The target is the Spo0A C-terminal domain-containing protein of Neglectibacter timonensis: MTNSTGTAGGLLDRVAKHRTRIGYGYLETAVELVIRKGVFPAKGLMKLYGEIAEREKKSARTVSRDIARAVEDLWECGDVKLLQKLLDRQMISGTSPGETIFLLANYLSGGKIRLK

The starting binder is an antibody Fv: VH: DVQLQESGPSLVKPSQTLSLTCSVTGDSVDDDFWSWIRKFPGNRLEYMGYVSPKGNTYYNPSLKSRISITRDTSKNQYYLDLNSVTTEDTATYYCANNGFGYWGQGTLVTVSA VL: DIVLTQSPATLSVTPGNSVSLSCRASQSISTLLHWYQQKSHESPRLLIKAASKSVSGIPSRFSGSGSGTDFTLSINSVETEDFGMYFCQQSQNIAFTFGGGTKLEIK

Predicted structure:
């Protein structure tokens, strides 16, 4: 129970209501890749999705669509109040998939993600 | 069930600091995001900024060097300080919660010599 | 800044008729557009969030639609208490902005 929010998987387990949807797996992987790289590709998001797609043997468009659905589900059905408090960021009705990935990665890395 | 009420002076002289208080009931000031918004003559609304649950702030860049938003969790209040005001700062000032579902009643502040 | 342009500036309507109010964004804001009503001497009141989502306590005659850059607030069968100002507001980025408003008045 302790430190389960120290990983992308643990955080999503706490805040996502429909955690088993496939897009959450892709979202988790996207967050992990950004943490590992230390850089968020503000204008290269489809390249990030392409890396996931290659690993999952899917198209980048499919990965992008499933992440978008998971992000929409997260902000509509998830524990939004907890998420905003953890991220220390006000979001009126949520935010985009890209910004969600950045905010989660930045939170989990202790503020170490650079924008590129 | 959340209620917000602005208080402070209705008249401030140019170059002085405009200071307002928002009193909150029905929620805790340290458990949500709390905002200031103002409405100019002519019905133009401007978002000014917020204070977060962790005490961090966001300020509209147009106000960045002049604005301060602070809080006192023991009084369940948060505050607006706007420095070096001019007549262009004459407006009705509102406090509001996260999502802007609840607003204070608004207080008109006139900046005049 | 994301500019929100509301039209018309003033809309005159006879109670019982239906109206549509327009808000157009200078860039895509997805569905992150919210609608407010403000009557004389009152604070703003949230009507619709996220383009089309209902808000508790708001009459069902208010509805919203749109995505991207073009958004509409619809009021079916306008009632006398509906007259006043209407504002749109975007939350696509942290620098929230409001439209210039539409005044709904009795014809």
């Amino acid at each position: 129970m302790t430190n389960s929010t120290g990983t992308a998987g643990g955080l999503l387990d706490r805040v996502a209501k429909h955690r088993t949807r496939i897009g959450y797996g892709y979202l988790e992987t996207a967050v992990e890749l950004v943490i590992r790289k230390g850089v968020f590709p503000a204008k290269g998001l489809m390249k990030l999705y392409g890396e996931i797609a290659e690993r999952e043997k899917k198209s980048a468009r499919t990965v992008s669509r499933d992440i978008a659905r998971a992000v929409e589900d997260l902000w509509e059905c998830g524990d939004v109040k907890l998420l905003q408090k953890l991220l220390d960021r006000q979001m009126i009705s949520g935010t985009s998939p890209g910004e969600t990935i950045f905010l989660l990665a930045n939170y989990l890395s202790g503020g170490k993600i650079r924008l590129k | 069930d959340v209620q917000l009420q602005e208080s402070g002076p209705s008249l401030v002289k140019p170059s002085q600091t405009l200071s307002l208080t928002c009193s909150v009931t029905g929620d805790s000031v340290d458990d949500d995001f709390w905002s200031w918004i103002r409405k100019f003559p002519g019905n133009r609304l401007e978002y000014m900024g917020y204070v977060s649950p962790k005490g961090n702030t966001y300020y509209n860049p147009s106000l960045k060097s002049r604005i301060s938003i602070t809080r006192d969790t023991s009084k369940n209040q948060y505050y607006l300080d706007l420095n070096s005001v001019t007549t262009e700062d004459t407006a009705t000032y509102y406090c509001a919660n996260n999502g802007f579902g609840y607003w204070g009643q608004g207080t008109l502040v006139t900046v005049s010599a | 800044d994301i500019v929100l342009t509301q039209s018309p500036a003033t809309l005159s309507v006879t109670p019982g008729n239906s109206v549509s109010l327009s808000c157009r964004a200078s860039q895509s804001i997805s569905t992150l557009l919210h609608w407010y009503q403000q009557k004389s001497h009152e604070s703003p009141r949230l009507l619709i969030k996220a383009a089309s989502k209902s808000v508790s306590g708001i009459p069902s005659r208010f509805s919203g639609s749109g995505s991207g850059t073009d958004f509409t607030l619809s009021i079916n069968s306008v009632e006398t208490e509906d007259f006043g100002m209407y504002f749109c507001q975007q939350s696509q980025n942290i620098a929230f902005t409001f439209g210039g408003g539409t005044k709904l008045e009795i014809k």

The site is a target loop running from D88 to T95, together with the helical residues E76, K81, Q84, K85, L86 and E99. VH mainly faces the stretch from K81 to Q90, while VL meets E76 and the loop from Q90 onward. Binder residues always carry VH or VL, unlabelled residues are the target's, and numbering is sequential along each chain. Every structure and effect on binding here is computed by a predictive model, and none is measured. Each mutant is made from, and compared with, the best design so far, called the working design.

Problem. VH N98, in CDR-H3, hydrogen bonds to Q84 and Q90 and packs against Q90. Would you expect VH N98G to push affinity up or down?

Solution. Up, by prediction, and this becomes the working design. The glycine hydrogen bonds to Q90 through its backbone. VH D27 gains a salt bridge to K81 and VH D32 reaches K81 and Q84, though some contacts with the target loop go. Removing the side chain may let the antibody settle closer to the helix.

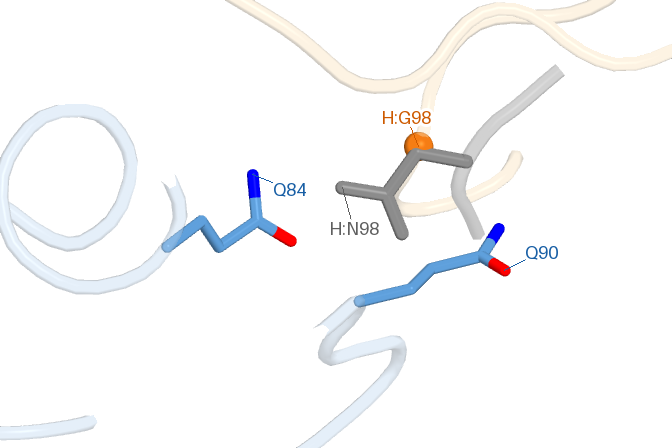
VH N98G beside Q84 and Q90, with the old side chain in gray, the new in orange and target residues in blue. These views use one predicted model apiece and draw its polar contacts as dashes; a bond that most other predictions lack is treated as absent in the text.

Problem. VH G99 only grazes M91 and I92. Does VH G99Y weaken or strengthen predicted binding?

Solution. It weakens it greatly. The tyrosine packs against I92, but VH D32 loses touch with K81. A bulky ring probably crowds this part of CDR-H3, at a cost that its packing cannot repay.

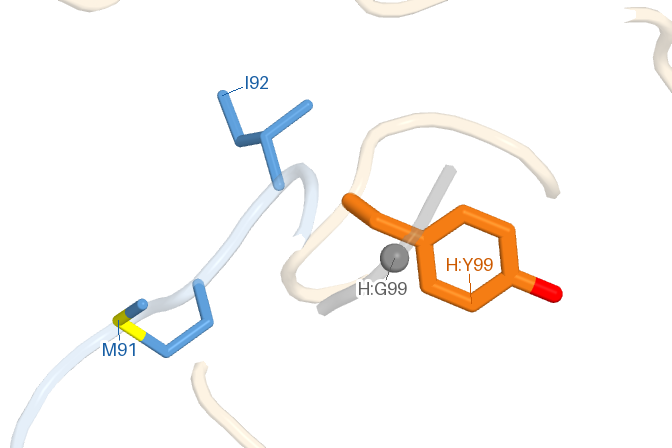
VH G99Y with target M91 and I92.

Problem. VL N93, in CDR-L3, has no lasting contact with the target. Is the interaction likely to be reinforced by VL N93G?

Solution. Yes, the prediction improves, and the mutation joins the working design. The glycine makes no lasting contact either, so contacts do not explain the gain. Extra backbone freedom in the loop is one possibility.

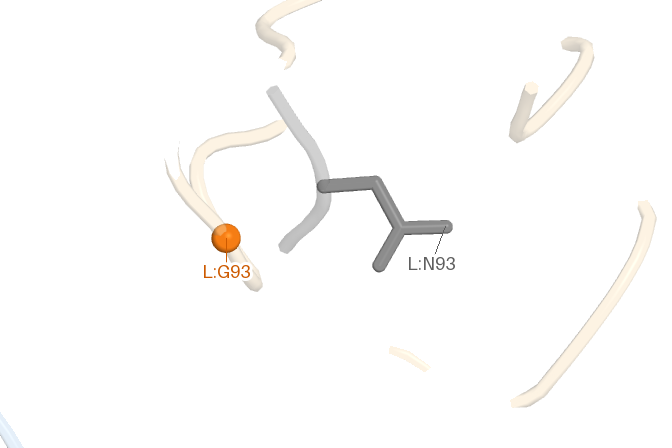
VL N93G, with no target residue near enough to draw.

Problem. VH D32 rests against K81, VH F33 against Q84, D88, R89 and Q90, and VL F96 against Q90 and I92. Is predicted binding preserved with VH D32R, VH F33I and VL F96K together?

Solution. No, it is greatly reduced, and the antibody cannot be placed reliably. Two aromatic rings are gone and a positive charge is introduced near K81. Any of these could hurt, and this mutant cannot separate them.

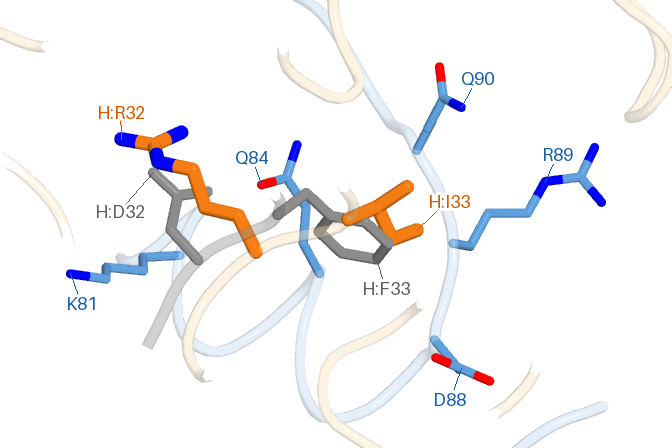
VH F33I and VH D32R with target K81, Q84, D88, R89 and Q90.

Problem. Take VH F33I alone, replacing the ring that spans Q84, D88, R89 and Q90. Do you think it moves affinity up or down?

Solution. Far down, in the model. Isoleucine keeps R89 and Q90 but loses Q84 and D88. A broad, flat ring seems to cover the junction of helix and loop in a way that a short, branched side chain cannot.

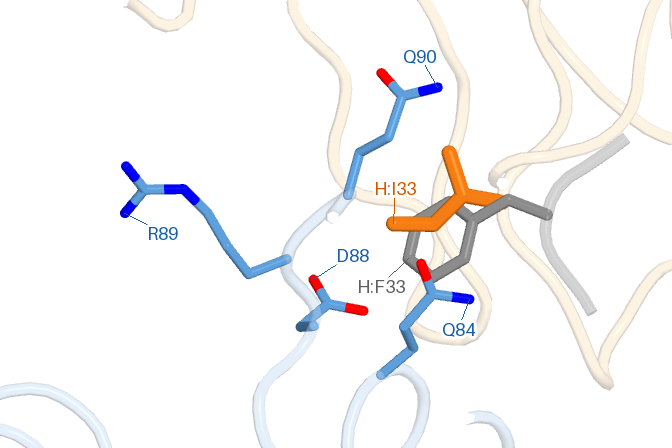
VH F33I with target Q84, D88, R89 and Q90.

Problem. Besides the contacts of VH F33, the backbone of VH G98 bonds to Q90 and VH F100 packs against I92. Does combining VH F33I, VH G98N and VH F100L weaken or strengthen binding?

Solution. Predicted binding is much weaker, with no trustworthy arrangement of the complex. VH F33I is very costly by itself, so we learn little about the other two mutations.

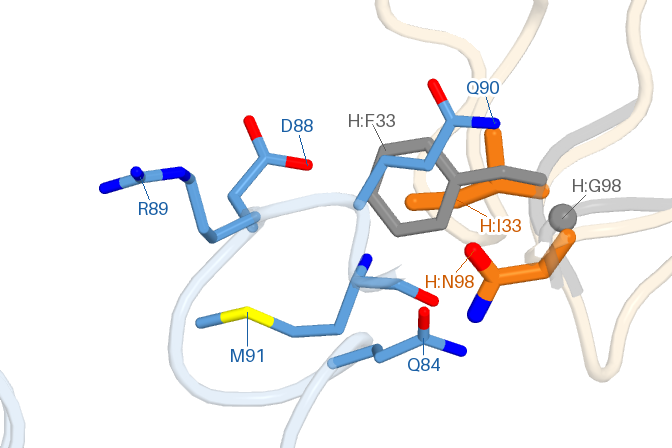
VH F33I and VH G98N, laid onto the earlier design's pose, with target Q84, D88, R89, Q90 and M91.

Problem. Return to VH G99 and its faint contact with M91 and I92. Is VH G99S likely to reinforce the interaction?

Solution. No, it is predicted to leave it about as is, and the working design keeps glycine. Serine brushes the same residues. Set beside tyrosine, this suggests that the position has room for a small side chain only.

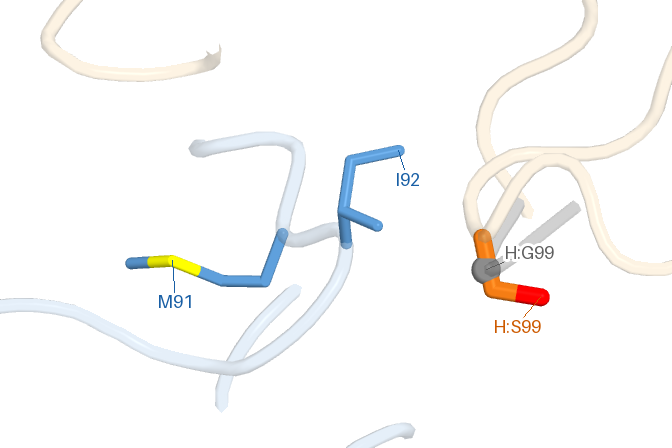
VH G99S with target M91 and I92.

Problem. Consider again VH F33, lying across Q84, D88, R89 and Q90. Is predicted binding preserved in VH F33L?

Solution. No, it is reduced, though less than with isoleucine. Leucine holds Q84, R89 and Q90 but misses D88. Branching farther from the backbone, it probably imitates the ring better, yet hydrophobicity alone does not seem enough.

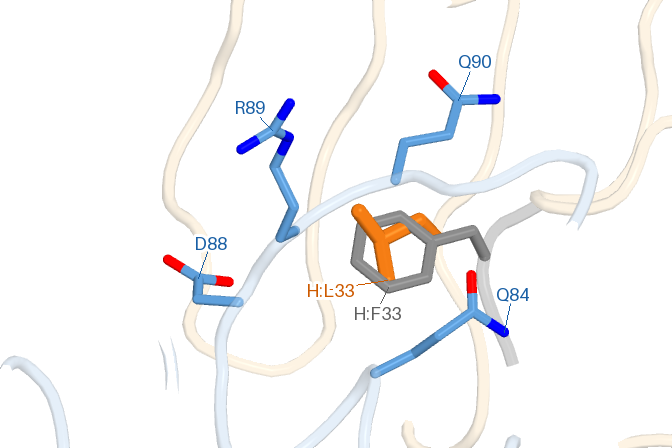
VH F33L with target Q84, D88, R89 and Q90.

Problem. VL Q89, in CDR-L3, just skims I92. Which way would you expect VL Q89L to push affinity?

Solution. Neither way, the prediction suggests, so it is not kept. Leucine packs against I92, a sensible hydrophobic pairing. But VH F100, VL H34 and VL F96 already surround that residue, perhaps leaving little to gain.

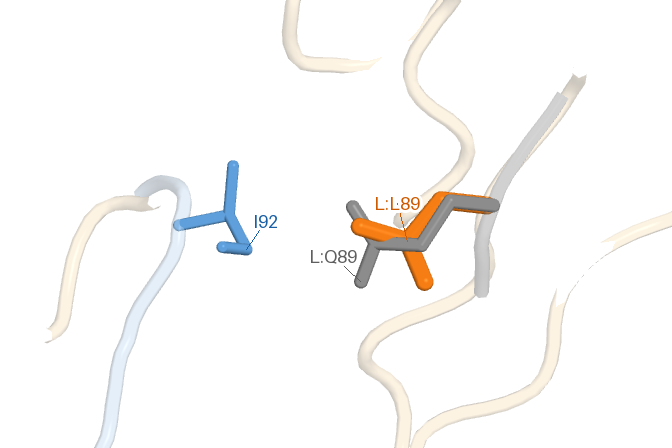
VL Q89L with target I92.

Problem. VH G98 bonds to Q90 through its backbone, VL L32 lightly brushes S93, G94 and T95, and VL A95 has no stable contact. Do VH G98N, VL L32N and VL A95L together weaken or strengthen predicted binding?

Solution. They weaken it. VH N98 regains its bonds to Q84 and Q90, VL N32 bonds to S93, and VL L95 remains out of contact. Meanwhile VH F100 leaves I92 and VH Y47 loses its bond to Q90. Undoing the earlier glycine gain may contribute, but no mutation is isolated here.

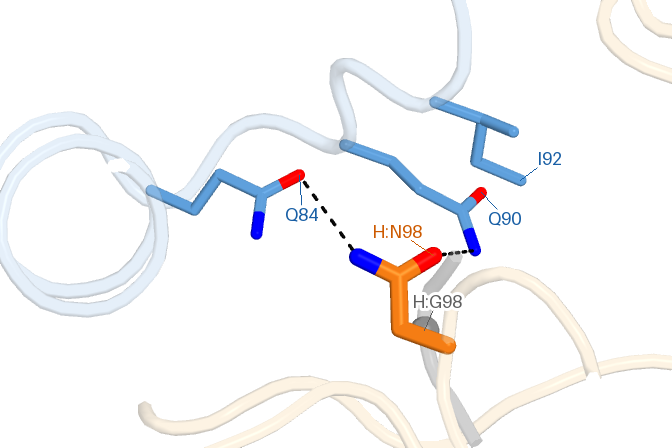
VH G98N with target Q84, Q90 and I92.

Problem. VH S35 is only marginally in contact with Q90. Is VH S35L likely to reinforce the interaction?

Solution. No, predicted binding is about the same, and serine stays. Leucine also hardly reaches Q90, so it seems to be accommodated without adding much. A salt bridge from VL K49 to E76 disappears at no evident cost.

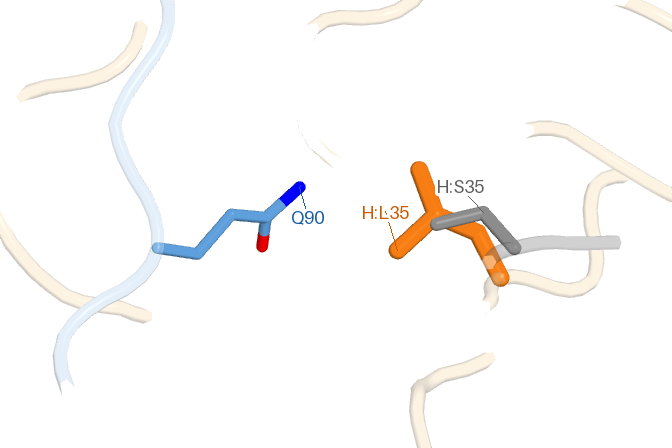
VH S35L with target Q90.

Problem. VH G101 and VL S54 have no lasting target contacts, while VL Q92 makes a backbone hydrogen bond to R89. Is predicted binding preserved with VH G101R, VL S54R and VL Q92F?

Solution. Preserved and improved, and all three enter the working design. Neither arginine engages the target steadily, and the phenylalanine only grazes R89 and E99. VH Y50 gains packing against Q90, while the salt bridges from VH D31 to K85 and VL K49 to E76 vanish. The contacts do not explain the gain, and no single mutation can be credited.

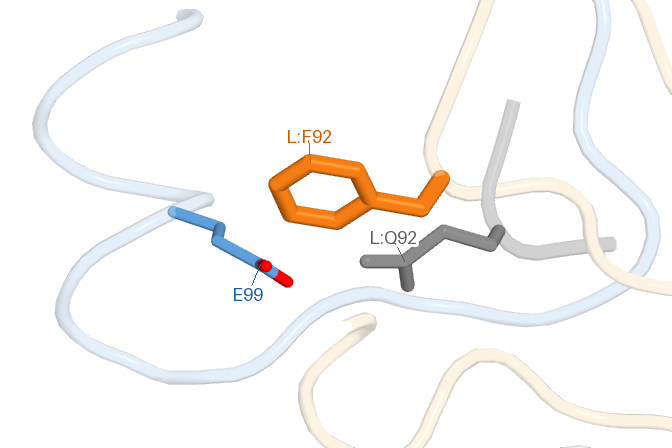
VL Q92F with target E99.

Problem. VH Y50, in CDR-H2, packs against Q90. What is your guess for VH Y50R, affinity up or down?

Solution. Down, as modelled. Arginine both packs against Q90 and hydrogen bonds to it, but VH S35 and VH Y47 lose their own bonds to Q90, and VL S91 leaves I92. The long, charged side chain may disrupt an existing network around the glutamine.

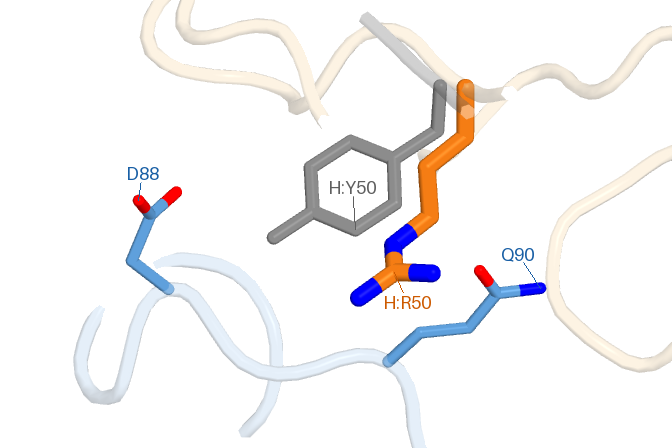
VH Y50R with target D88 and Q90.

Problem. VL L32, in CDR-L1, now packs against T95. Does VL L32N alone weaken or strengthen predicted binding?

Solution. It weakens it. Asparagine finds no steady partner, and the bond to S93 seen in the earlier triple mutant is absent. Leucine probably suits the methyl group of T95 better than a polar amide does.

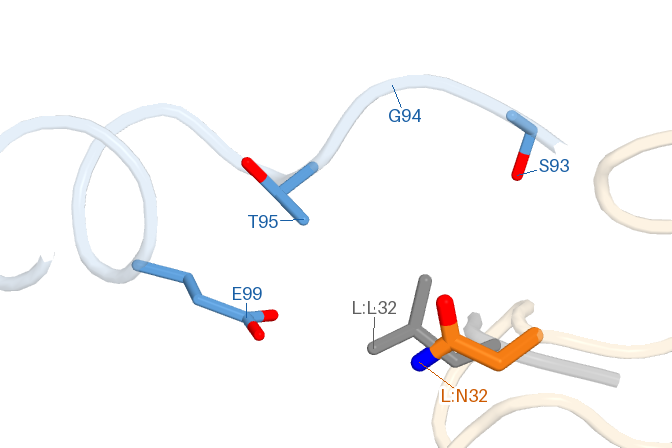
VL L32N with target S93, G94, T95 and E99.

Problem. VH D27 forms a salt bridge with K81, VH Y50 packs against Q90, and VL F96 against Q90 and I92. Are VH D27Q, VH Y50R and VL F96A together likely to reinforce the interaction?

Solution. No, they are predicted to undermine it severely, and the model finds no dependable binding position. VH Y50R alone costs less, which suggests that losing the charge or the VL ring adds to the damage, though we cannot say which.

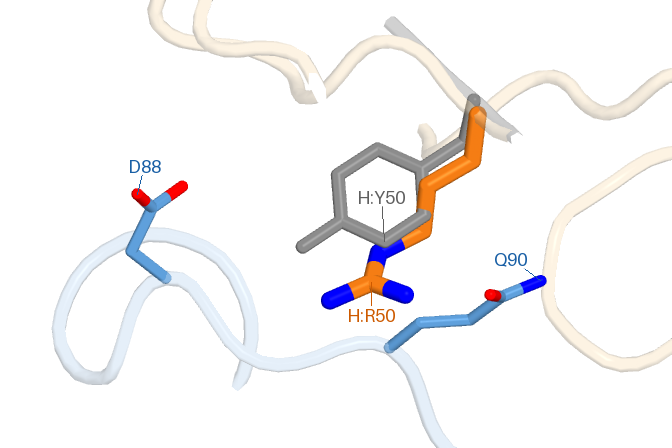
VH Y50R, laid onto the earlier design's pose, with target D88 and Q90.

Problem. Look again at VL L32 and its packing against T95. Is predicted binding preserved in VL L32D?

Solution. No, it is reduced. Aspartate, like asparagine, makes no lasting contact, and a new bond from VH D32 to Q84 does not compensate. Since neutral and charged replacements both fall short, lost nonpolar packing is a likelier cause than charge.

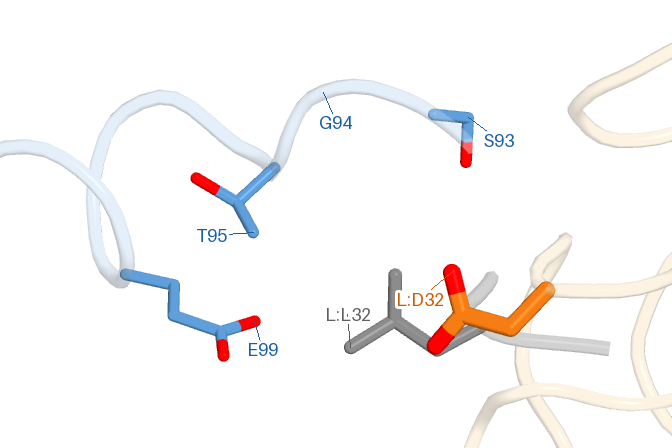
VL L32D with target S93, G94, T95 and E99.

Problem. VH S35 now hydrogen bonds to Q90, VL H34 packs against I92, and VL K53 forms a salt bridge with E76. Would you expect VH S35H, VL H34V and VL K53S together to push affinity up or down?

Solution. Far down, by prediction. VH H35 bonds to and packs against Q90, and VL V34 still meets I92, but VL S53 lets go of E76. Elsewhere contacts shuffle, with VH D27 losing K81 and VH D31 regaining K85. The lost salt bridges or an altered fit around Q90 and I92 could be responsible.

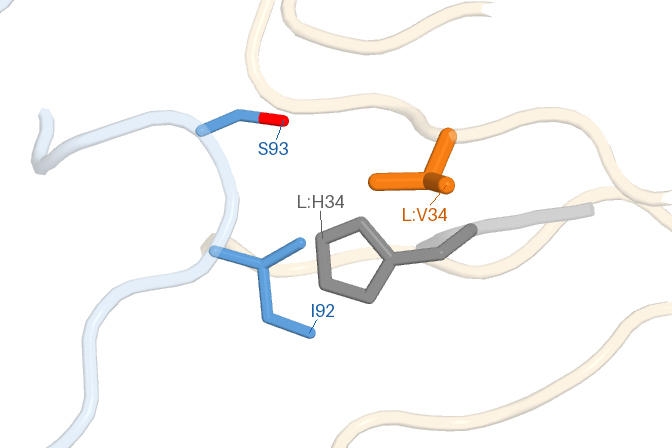
VL H34V with target I92 and S93.

Problem. VL H34 lays its ring against I92. Does VL H34T weaken or strengthen predicted binding?

Solution. It weakens it greatly. Threonine still packs against I92, so the contacts alone do not account for this. Histidine may shape the pocket in a way that a small, branched residue cannot, which would also fit the mutant carrying valine here.

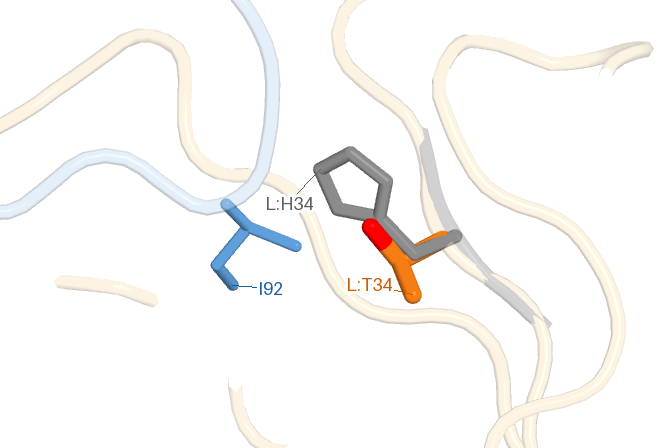
VL H34T with target I92, the old binder laid onto the new pose.

The best design overall carries VH N98G, VH G101R, VL S54R, VL Q92F and VL N93G. Its modelled interface is confident, and it is predicted to bind far better than the start.

Its sequence is: VH: DVQLQESGPSLVKPSQTLSLTCSVTGDSVDDDFWSWIRKFPGNRLEYMGYVSPKGNTYYNPSLKSRISITRDTSKNQYYLDLNSVTTEDTATYYCANGGFRYWGQGTLVTVSA VL: DIVLTQSPATLSVTPGNSVSLSCRASQSISTLLHWYQQKSHESPRLLIKAASKRVSGIPSRFSGSGSGTDFTLSINSVETEDFGMYFCQQSFGIAFTFGGGTKLEIK

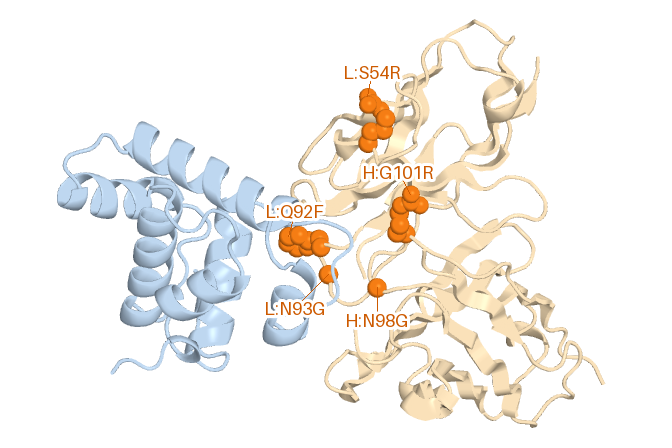
The final complex, target in pale blue and binder in pale orange, with side chains that differ from the start as orange spheres.

What does this target want from a binder? The predictions favor a close fit around Q90 and I92. They favor phenylalanine at VH 33, spanning Q84 to Q90, tyrosine at VH 50 against Q90, histidine at VL 34 against I92, and nonpolar leucine at VL 32 against T95. They prefer glycine at VH 98 and VL 93, and glycine or serine at VH 99. The arginines at VH 101 and VL 54 and the phenylalanine at VL 92 are favored only as a set.

The modelled interface also rests on VH F100 and VL F96 around I92, hydrogen bonds from VH S35 and VH Y47 to Q90 and from VH S52 and VH N56 to D88, and salt bridges from VH D27 to K81 and VL K53 to E76. The individual worth of these contacts is untested.

The predictions argue against aliphatic replacements at VH 33, bulk at VH 99, arginine at VH 50, short polar residues at VL 32 and small branched ones at VL 34. They also caution against prizing a new contact for its own sake, since it may displace others that matter more.